The starting design is an antibody Fv, a heavy and a light variable domain, paired with an antitoxin VbhA domain-containing protein, possibly just one domain of it. It has no settled position on this target, so its contacts cannot be stated with confidence. All structures here are computed, and every change in binding is a prediction, not a measurement.

Target: MYANHEYKSSGIFLDKDIDIVKTAYEAVVSGERDPALSRADVARYVLKMYDRGVVNPSKLQQLAALYFRTKLRVG

Starting design: VH: QVQLQQPGAELVKPGASVKLSCKASGYTFTIYDMNWVKQRPGQGLEWIGNILPVPGSTNYNERFKSKATLTVDTSSSTAYMQLSSLTSDDSAVYYCARESVSTGGLDYWGQGTLVTVSA VL: EIVMTQAAPSVPVTPGESVSISCRSSKSLVDFFGVNQLYWFLQRPGQSPQLLIYRASNRYSGVPDRFSGSGSGTAFTLRISRVEAEDVGVYYCLQSNLEPLTFGAGTKLELK

Predicted structure:
């Protein structure tokens, strides 16, 4: 799956990139949630941060959780 | 309460540079894009570019790529825009504005800095 | 780059009237998630722009319900019912679907 949209002039995501983005997305939406939390907004934010250089999986998850005020699930 | 504080005015000479500041408070500075917008007197709005404070990633409108440089100081929660080689065309109000992913909009704006380039 | 067109540069109004302001884009503003990336701002005289409508049709927090947005794809409308004196100013549309972000030229709402 590739997220090469008009925000990224050259972007094709590799499978590794997709896995990192999906994992961060799922961590935020599966956590303790605000009833108003939009799954689409979470996806946009995670993709945006990754595209902007936040590529470390743990940091991406932590920043996204901070932005949406979501407690990450404890496995 | 989110606030973006900008100095009200800058008077500068042609050919010089100026560095405009935008001090943020009331939110986590590092995780929101900061945008810069130009408005010439009596004219509309032009997007200059944005910066994501961490990791410092920038995007520029091509029209401003050789004119503007966006930076941040995360320790002081301040965004900066340097305008170089000033001409009268650079005389304008310059706004900083925060982008929120939850609205997708520029939801908080500074009051703007009026830059006047005068010989 | 996406060109945003606000065909009316000004609209004179009397308080209590309802008005509509148009904005058209040169390309679709529908993003990957099916959402229109179109925004409306009001700039009152001497003030910074303020967000009114996000994603074509959602009112921003604190915006009165007499403001509503509609449209999709390339054609959008801001409707102001029962205009009040404090609604005077310049209304801008903004697209954020494709960089560079681009504004319309603005539509000035002014009292007769």
């Amino acid at each position: 799956m590739y997220a090469n949209h008009e925000y990224k002039s050259s972007g094709i995501f590799l499978d590794k990139d997709i896995d990192i983005v999906k994992t961060a997305y799922e961590a935020v939406v599966s956590g303790e949630r605000d009833p108003a939390l939009s799954r689409a907004d979470v996806a946009r934010y995670v993709l945006k941060m990754y595209d902007r250089g936040v590529v470390n999986p743990s940091k991406l998850q932590q920043l996204a959780a901070l932005y949406f005020r979501t407690k990450l699930r404890v496995g | 309460q989110v606030q973006l504080q900008q100095p009200g005015a800058e008077l500068v000479k042609p050919g010089a540079s100026v560095k405009l500041s935008c001090k943020a408070s009331g939110y986590t500075f590092t995780i929101y894009d900061m945008n810069w917008v130009k408005q010439r007197p009596g004219q509309g709005l032009e997007w200059i570019g944005n910066i994501l404070p961490v990791p410092g990633s920038t995007n520029y409108n091509e029209r401003f790529k050789s004119k503007a440089t966006l930076t941040v100081d995360t320790s002081s929660s301040t965004a900066y825009m340097q305008l170089s080689s000033l001409t009268s065309d650079d005389s304008a109000v310059y706004y900083c504005a925060r982008e929120s992913v939850s609205t997708g909009g520029l939801d908080y704006w500074g009051q703007g800095t009026l830059v006047t380039v005068s010989a | 780059e996406i060109v945003m067109t606000q065909a009316a540069p000004s609209v004179p109004v009397t308080p209590g009237e309802s008005v509509s302001i148009s904005c058209r884009s040169s390309k679709s503003l529908v993003d990957f998630f099916g959402v229109n990336q179109l925004y409306w701002f009001l700039q009152r005289p001497g003030q910074s722009p303020q967000l009114l409508i996000y994603r074509a049709s959602n009112r921003y927090s604190g915006v009165p319900d007499r403001f509503s947005g509609s449209g999709s794809g390339t054609a959008f409308t801001l409707r102001i019912s029962r205009v009040e004196a404090e609604d005077v100013g310049v209304y801008y549309c903004l697209q954020s679907n494709l960089e560079p972000l681009t504004f319309g030229a603005g539509t000035k709402l002014e009292l007769k």

Residues are numbered sequentially along each chain. Antibody residues are marked heavy or light, and contact partners without such a mark belong to the target. Each round mutates the template, the best design so far, and is compared with it.

## Round 1: heavy position 33

Heavy Asp33→Asn, in CDR-H1, lowers predicted affinity. The amide keeps roughly the shape of aspartate but gives up its negative charge. That charge may matter, but neither version docks reliably, so no particular contact can be blamed. The starting design remains the template.

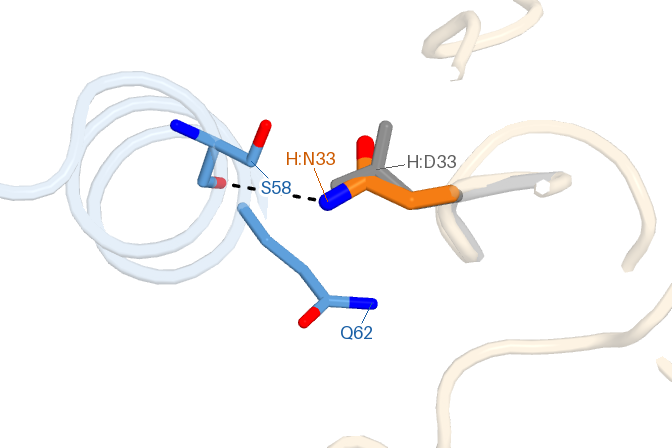
Heavy Asp33→Asn near target Ser58 and Gln62, with the old binder laid onto the new pose, the old side chain gray, the new one orange and target residues blue. Throughout, dashed lines are the polar contacts of just the one model drawn; a bond that most other predictions lack is treated as absent in the text.

## Round 2: light position 33

With light Phe33→Tyr, in CDR-L1, predicted binding is essentially unchanged. The template offers no dependable contacts for comparison, while the tyrosine lies against Ala43 and Arg44 on a target helix. The ring seems to fit there, with no evident benefit from its added hydroxyl. Phenylalanine stays.

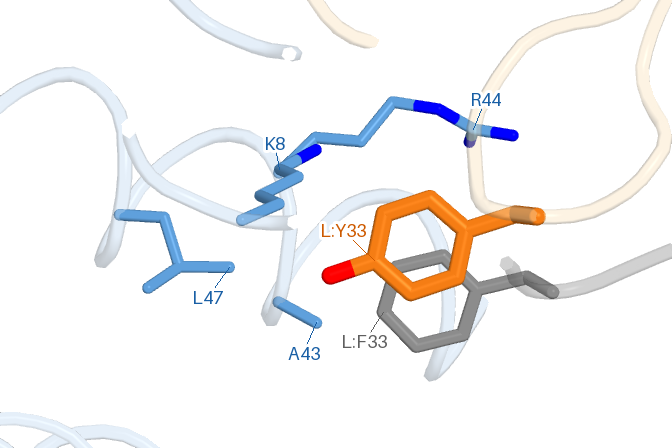
Light Phe33→Tyr with target Lys8, Ala43, Arg44 and Leu47.

## Round 3: heavy position 52

Predicted binding is reduced by heavy Leu52→Phe, in CDR-H2. Both side chains are hydrophobic, but the ring is larger and more rigid and may be harder to accommodate. With the placement uncertain before and after, this is only a guess. Leucine is retained.

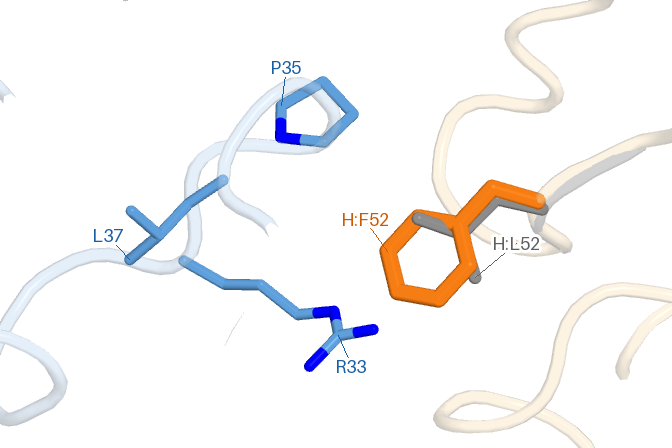
Heavy Leu52→Phe near target Arg33, Pro35 and Leu37, with the old binder laid onto the new pose.

## Round 4: heavy positions 31 and 32

Heavy Ile31→Asp + Tyr32→Phe gives lower predicted affinity. One mutation puts a charge in place of a hydrophobic CDR-H1 side chain, and the other removes a hydroxyl next door. Their effects cannot be separated, and no trustworthy contacts explain the loss. Both are dropped.

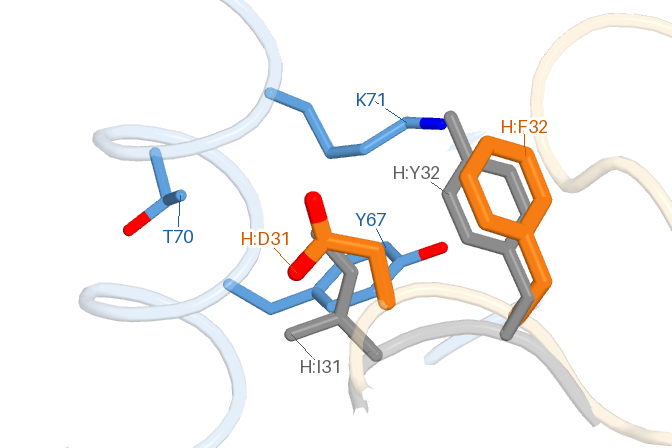
Heavy Ile31→Asp + Tyr32→Phe near target Tyr67, Thr70 and Lys71, with the old binder laid onto the new pose.

## Round 5: heavy position 57

Heavy Ser57→Ala, in CDR-H2, reduces predicted binding. The only thing removed is a hydroxyl, which suggests that its hydrogen bonding is useful, although neither model is firm enough to identify a partner. The template keeps serine.

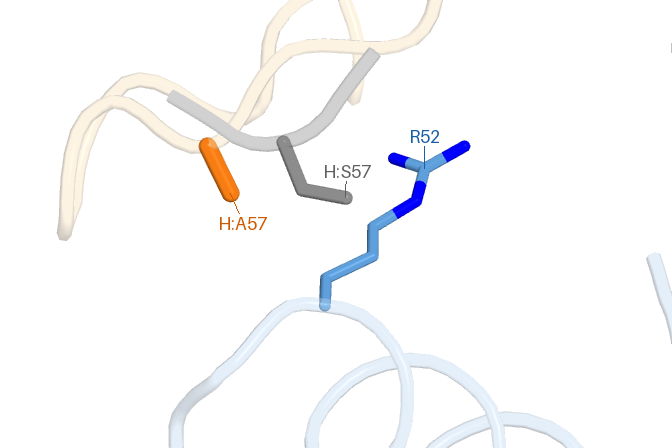
Heavy Ser57→Ala with target Arg52.

## Round 6: heavy position 31

For heavy Ile31→Tyr, predicted affinity is lower. The antibody still finds no definite position, so contacts offer no explanation. Together with round 4, the result hints that this site prefers an aliphatic side chain to a charged or bulky aromatic one. Isoleucine stays.

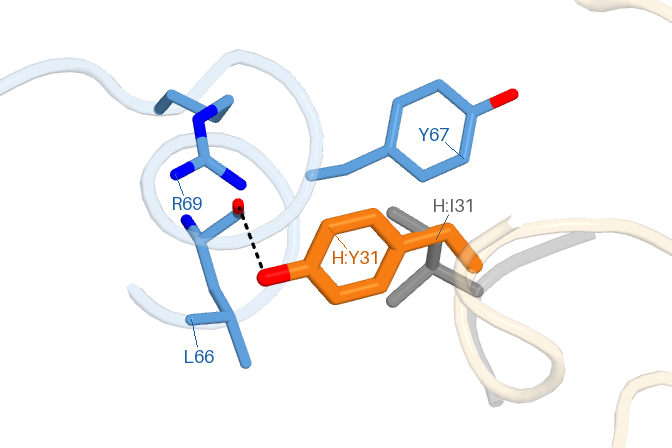
Heavy Ile31→Tyr near target Leu66, Tyr67 and Arg69, with the old binder laid onto the new pose.

## Round 7: heavy position 54

Heavy Val54→Ala, in CDR-H2, improves predicted binding. The previously unsettled antibody now takes a defined position, with the alanine just grazing Leu63. So light a contact hardly accounts for the gain; more plausibly, removing valine's branches lets the loop sit closer to the target. This design becomes the template.

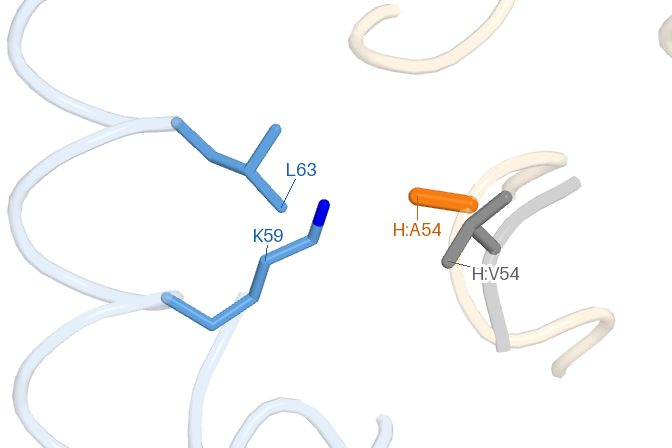
Heavy Val54→Ala with target Lys59 and Leu63.

## Round 8: heavy position 57

Predicted affinity is much lower with heavy Ser57→Tyr. In the template, the serine rests against Arg52 and hydrogen-bonds to it through both backbone and side chain. With tyrosine, the defined pose is lost. Alanine lacks the hydroxyl and tyrosine holds one much farther out, so the site probably needs a small polar group close to the backbone. Serine is kept.

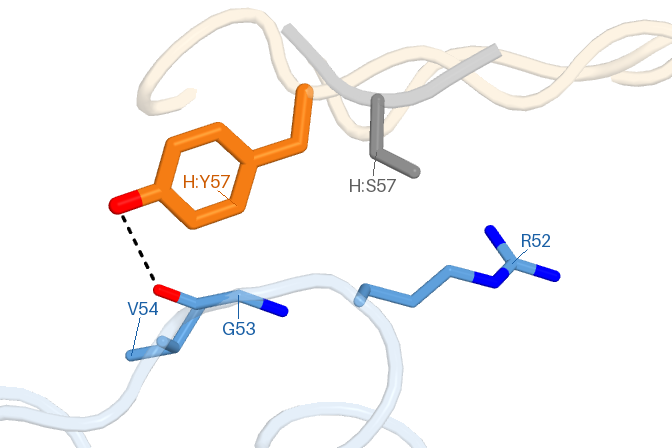
Heavy Ser57→Tyr with target Arg52, Gly53 and Val54.

## Round 9: heavy positions 51 and 100

Heavy Ile51→Trp + Ser100→Leu sharply reduces predicted binding. In the template, heavy Ile51 in CDR-H2 only brushes Arg52, while heavy Ser100 in CDR-H3 hydrogen-bonds to Tyr67. The mutant no longer docks convincingly. Leucine cannot make that side-chain bond, and tryptophan may crowd its own loop; either or both could be responsible. Neither is carried forward.

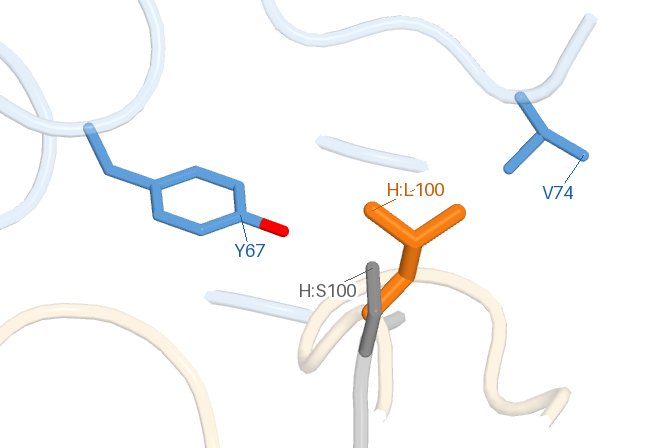
Heavy Ser100→Leu with target Tyr67 and Val74.

## Round 10: heavy position 57 and light position 33

With heavy Ser57→Arg + light Phe33→Ala, predicted affinity falls steeply. The template's serine bonds to Arg52, and its phenylalanine covers Ala40, Ala43 and Arg44; the mutant has no reliable placement. Arginine would bring a long, positive side chain up to another arginine, while alanine removes the ring. Both are plausible causes, and the template stands.

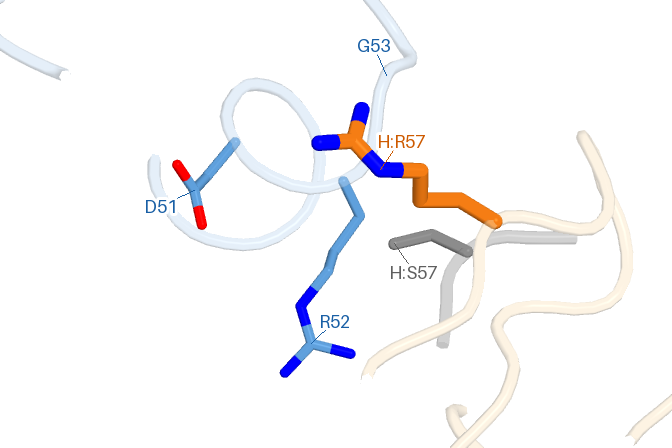
Heavy Ser57→Arg with target Asp51, Arg52 and Gly53.

## Round 11: heavy position 59

Heavy Asn59→Asp, in CDR-H2, leaves predicted binding greatly reduced. The asparagine makes only glancing contact with Arg52, and a negative charge nearby might look attractive, yet the pose becomes uncertain. The contacts do not explain so large a loss. Perhaps the amide helps organize the neighboring antibody residues. Asparagine remains.

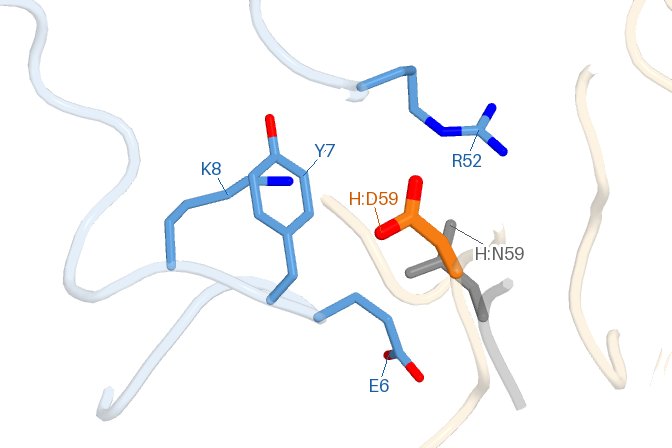
Heavy Asn59→Asp with target Glu6, Tyr7, Lys8 and Arg52.

## Round 12: heavy positions 32 and 59

Predicted affinity is far lower for heavy Tyr32→Asn + Asn59→Gln. The template has heavy Tyr32 against Tyr67 and heavy Asn59 at the fringe of Arg52, whereas the mutant cannot be placed with confidence. Losing the aromatic contact could be costly, but so could lengthening a side chain that already seems sensitive to change. Both mutations are discarded.

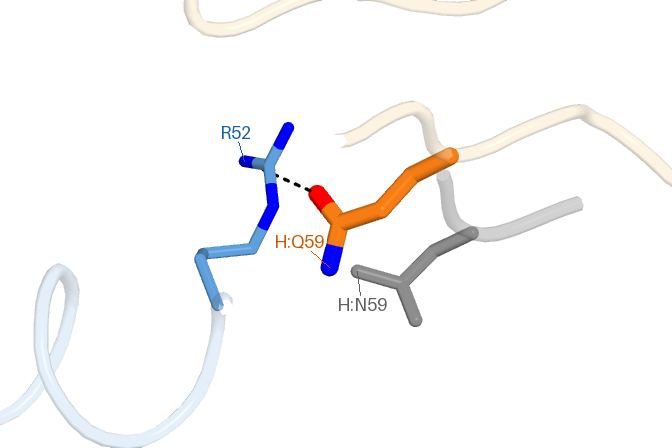
Heavy Asn59→Gln with target Arg52.

## Round 13: heavy positions 31 and 102

Heavy Ile31→Leu + Ser102→Pro raises predicted affinity. Like isoleucine, the leucine nestles against Leu63, Leu66 and Tyr67 and hydrogen-bonds through its backbone to Tyr45. In CDR-H3, the serine's backbone hydrogen bond to Tyr67 gives way to proline lying against that residue.

Leucine may fit the hydrophobic patch more closely, and proline may stiffen the loop while adding nonpolar contact. Neither is tested alone, so the credit belongs to the pair, which enters the template.

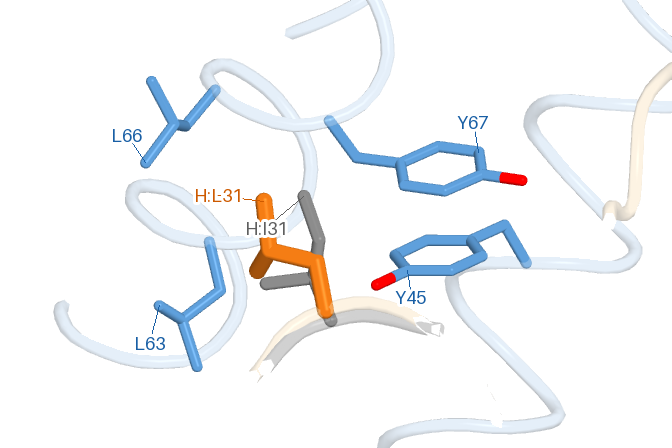
Heavy Ile31→Leu with target Tyr45, Leu63, Leu66 and Tyr67.

## Round 14: light position 55

Light Arg55→Tyr, in CDR-L2, reduces predicted binding. Arginine forms a salt bridge with Asp41, though it also sits near the like charge of Arg44. Tyrosine removes that repulsion but offers Asp41 only a hydrogen bond. Elsewhere, light Phe33 gains contact with Leu47, and heavy Pro55 loses contact with Arg52. The salt bridge appears to be worth the nearby repulsion, and arginine stays.

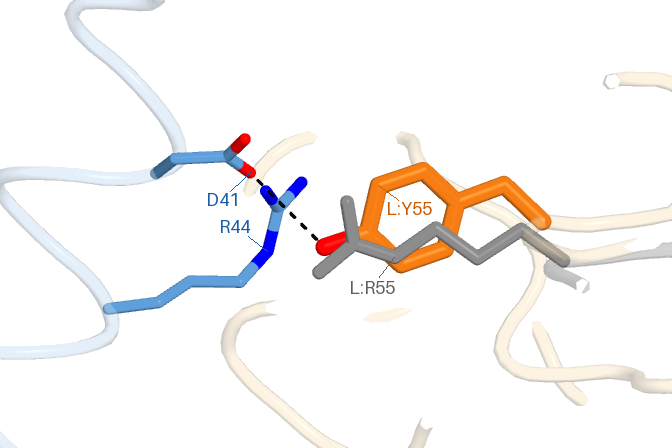
Light Arg55→Tyr with target Asp41 and Arg44.

## Round 15: light position 33

After light Phe33→Arg, predicted affinity is much lower. The ring's contacts with Ala40, Ala43 and Arg44 give way to an uncertain pose. A flexible, positive side chain is probably a poor match for two alanines and an arginine. Since tyrosine is tolerated in round 2, the useful feature seems to be an uncharged aromatic ring. The template is unchanged.

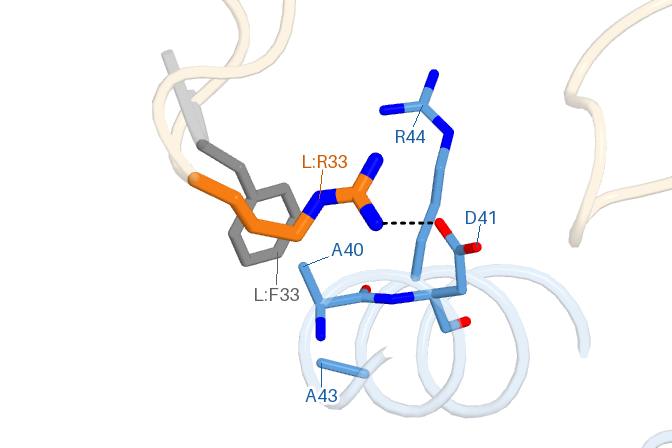
Light Phe33→Arg with target Ala40, Asp41, Ala43 and Arg44.

## Round 16: heavy positions 30 and 55

Predicted binding is improved by heavy Thr30→Ile + Pro55→Ser. In CDR-H1, threonine has no consistent partner, and isoleucine just reaches Leu63. In CDR-H2, proline leans on Arg52 and Val54, whereas serine hydrogen-bonds to the backbone of Arg52 and lies against Gly53, where the target helix passes into a loop.

A small polar residue plausibly suits this exposed backbone. However, the whole pose shifts too, and the gain cannot be assigned to one mutation. Both join the template.

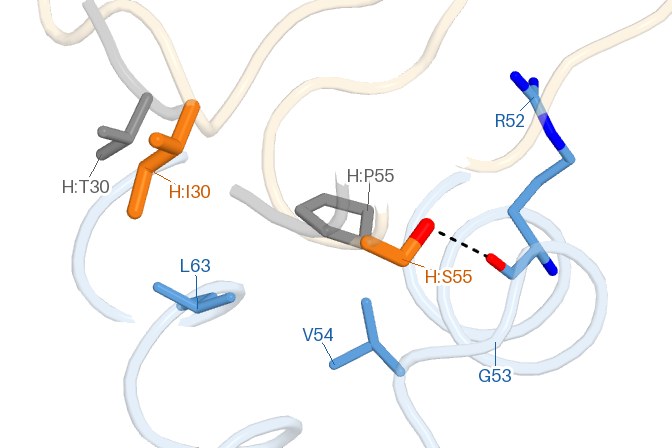
Heavy Thr30→Ile + Pro55→Ser with target Arg52, Gly53, Val54 and Leu63.

## Round 17: light position 60

Light Tyr60→Phe, in CDR-L2, makes no appreciable difference to predicted binding. Neither ring has a lasting contact with the target, so the hydroxyl presumably contributes little to the interface. The template keeps tyrosine.

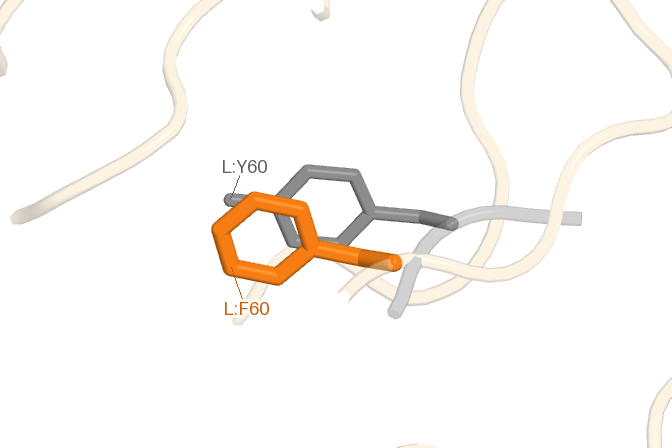
Light Tyr60→Phe, with no target residue close enough to be drawn.

## The resulting design and its target

The best design is the template from round 16, carrying heavy Thr30→Ile + Ile31→Leu + Val54→Ala + Pro55→Ser + Ser102→Pro and the original light chain. Its predicted affinity is far higher than at the start, and its modelled interface is moderately confident.

Final design: VH: QVQLQQPGAELVKPGASVKLSCKASGYTFILYDMNWVKQRPGQGLEWIGNILPASGSTNYNERFKSKATLTVDTSSSTAYMQLSSLTSDDSAVYYCARESVPTGGLDYWGQGTLVTVSA VL: EIVMTQAAPSVPVTPGESVSISCRSSKSLVDFFGVNQLYWFLQRPGQSPQLLIYRASNRYSGVPDRFSGSGSGTAFTLRISRVEAEDVGVYYCLQSNLEPLTFGAGTKLELK

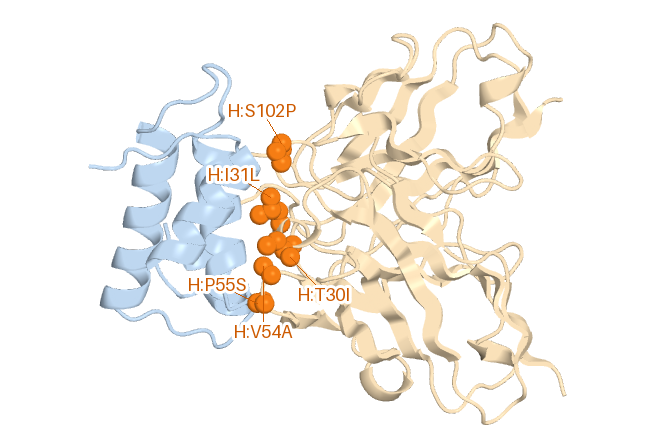
The whole final complex, with the target pale blue, the binder pale orange and side chains that differ from the start as orange spheres.

On the target patch formed by Tyr45, Leu63, Leu66 and Tyr67, the predictions favor hydrophobic side chains. Heavy Leu31 supplies a medium-sized aliphatic group, while heavy Tyr32, Val101 and Pro102 gather around Tyr67. Backbone hydrogen bonds from heavy Leu31 to Tyr45 and from heavy Val101 to Tyr67 accompany this packing.

Around Arg52, they favor compact polar and acidic groups. Heavy Asp33 forms salt bridges with Lys48 and Arg52, which may explain round 1. Heavy Asn50, Ser55 and Ser57 hydrogen-bond to Arg52, and heavy Leu52 lies against it and Met49. Nearby, heavy position 54 does better with alanine than with valine.

Along the helix from Ala40 to Arg44, they favor an aromatic ring at light position 33, flanked by complementary charges: light Asp31 for Arg44 and light Arg55 for Asp41.

The predictions argue against extra bulk at heavy positions 31, 52 and 57, against losing the hydroxyl of heavy Ser57 or the charges of heavy Asp33 and light Arg55, and against arginine at light position 33. They also favor leaving heavy Asn59 alone, since even beside an arginine an added negative charge can lower predicted affinity.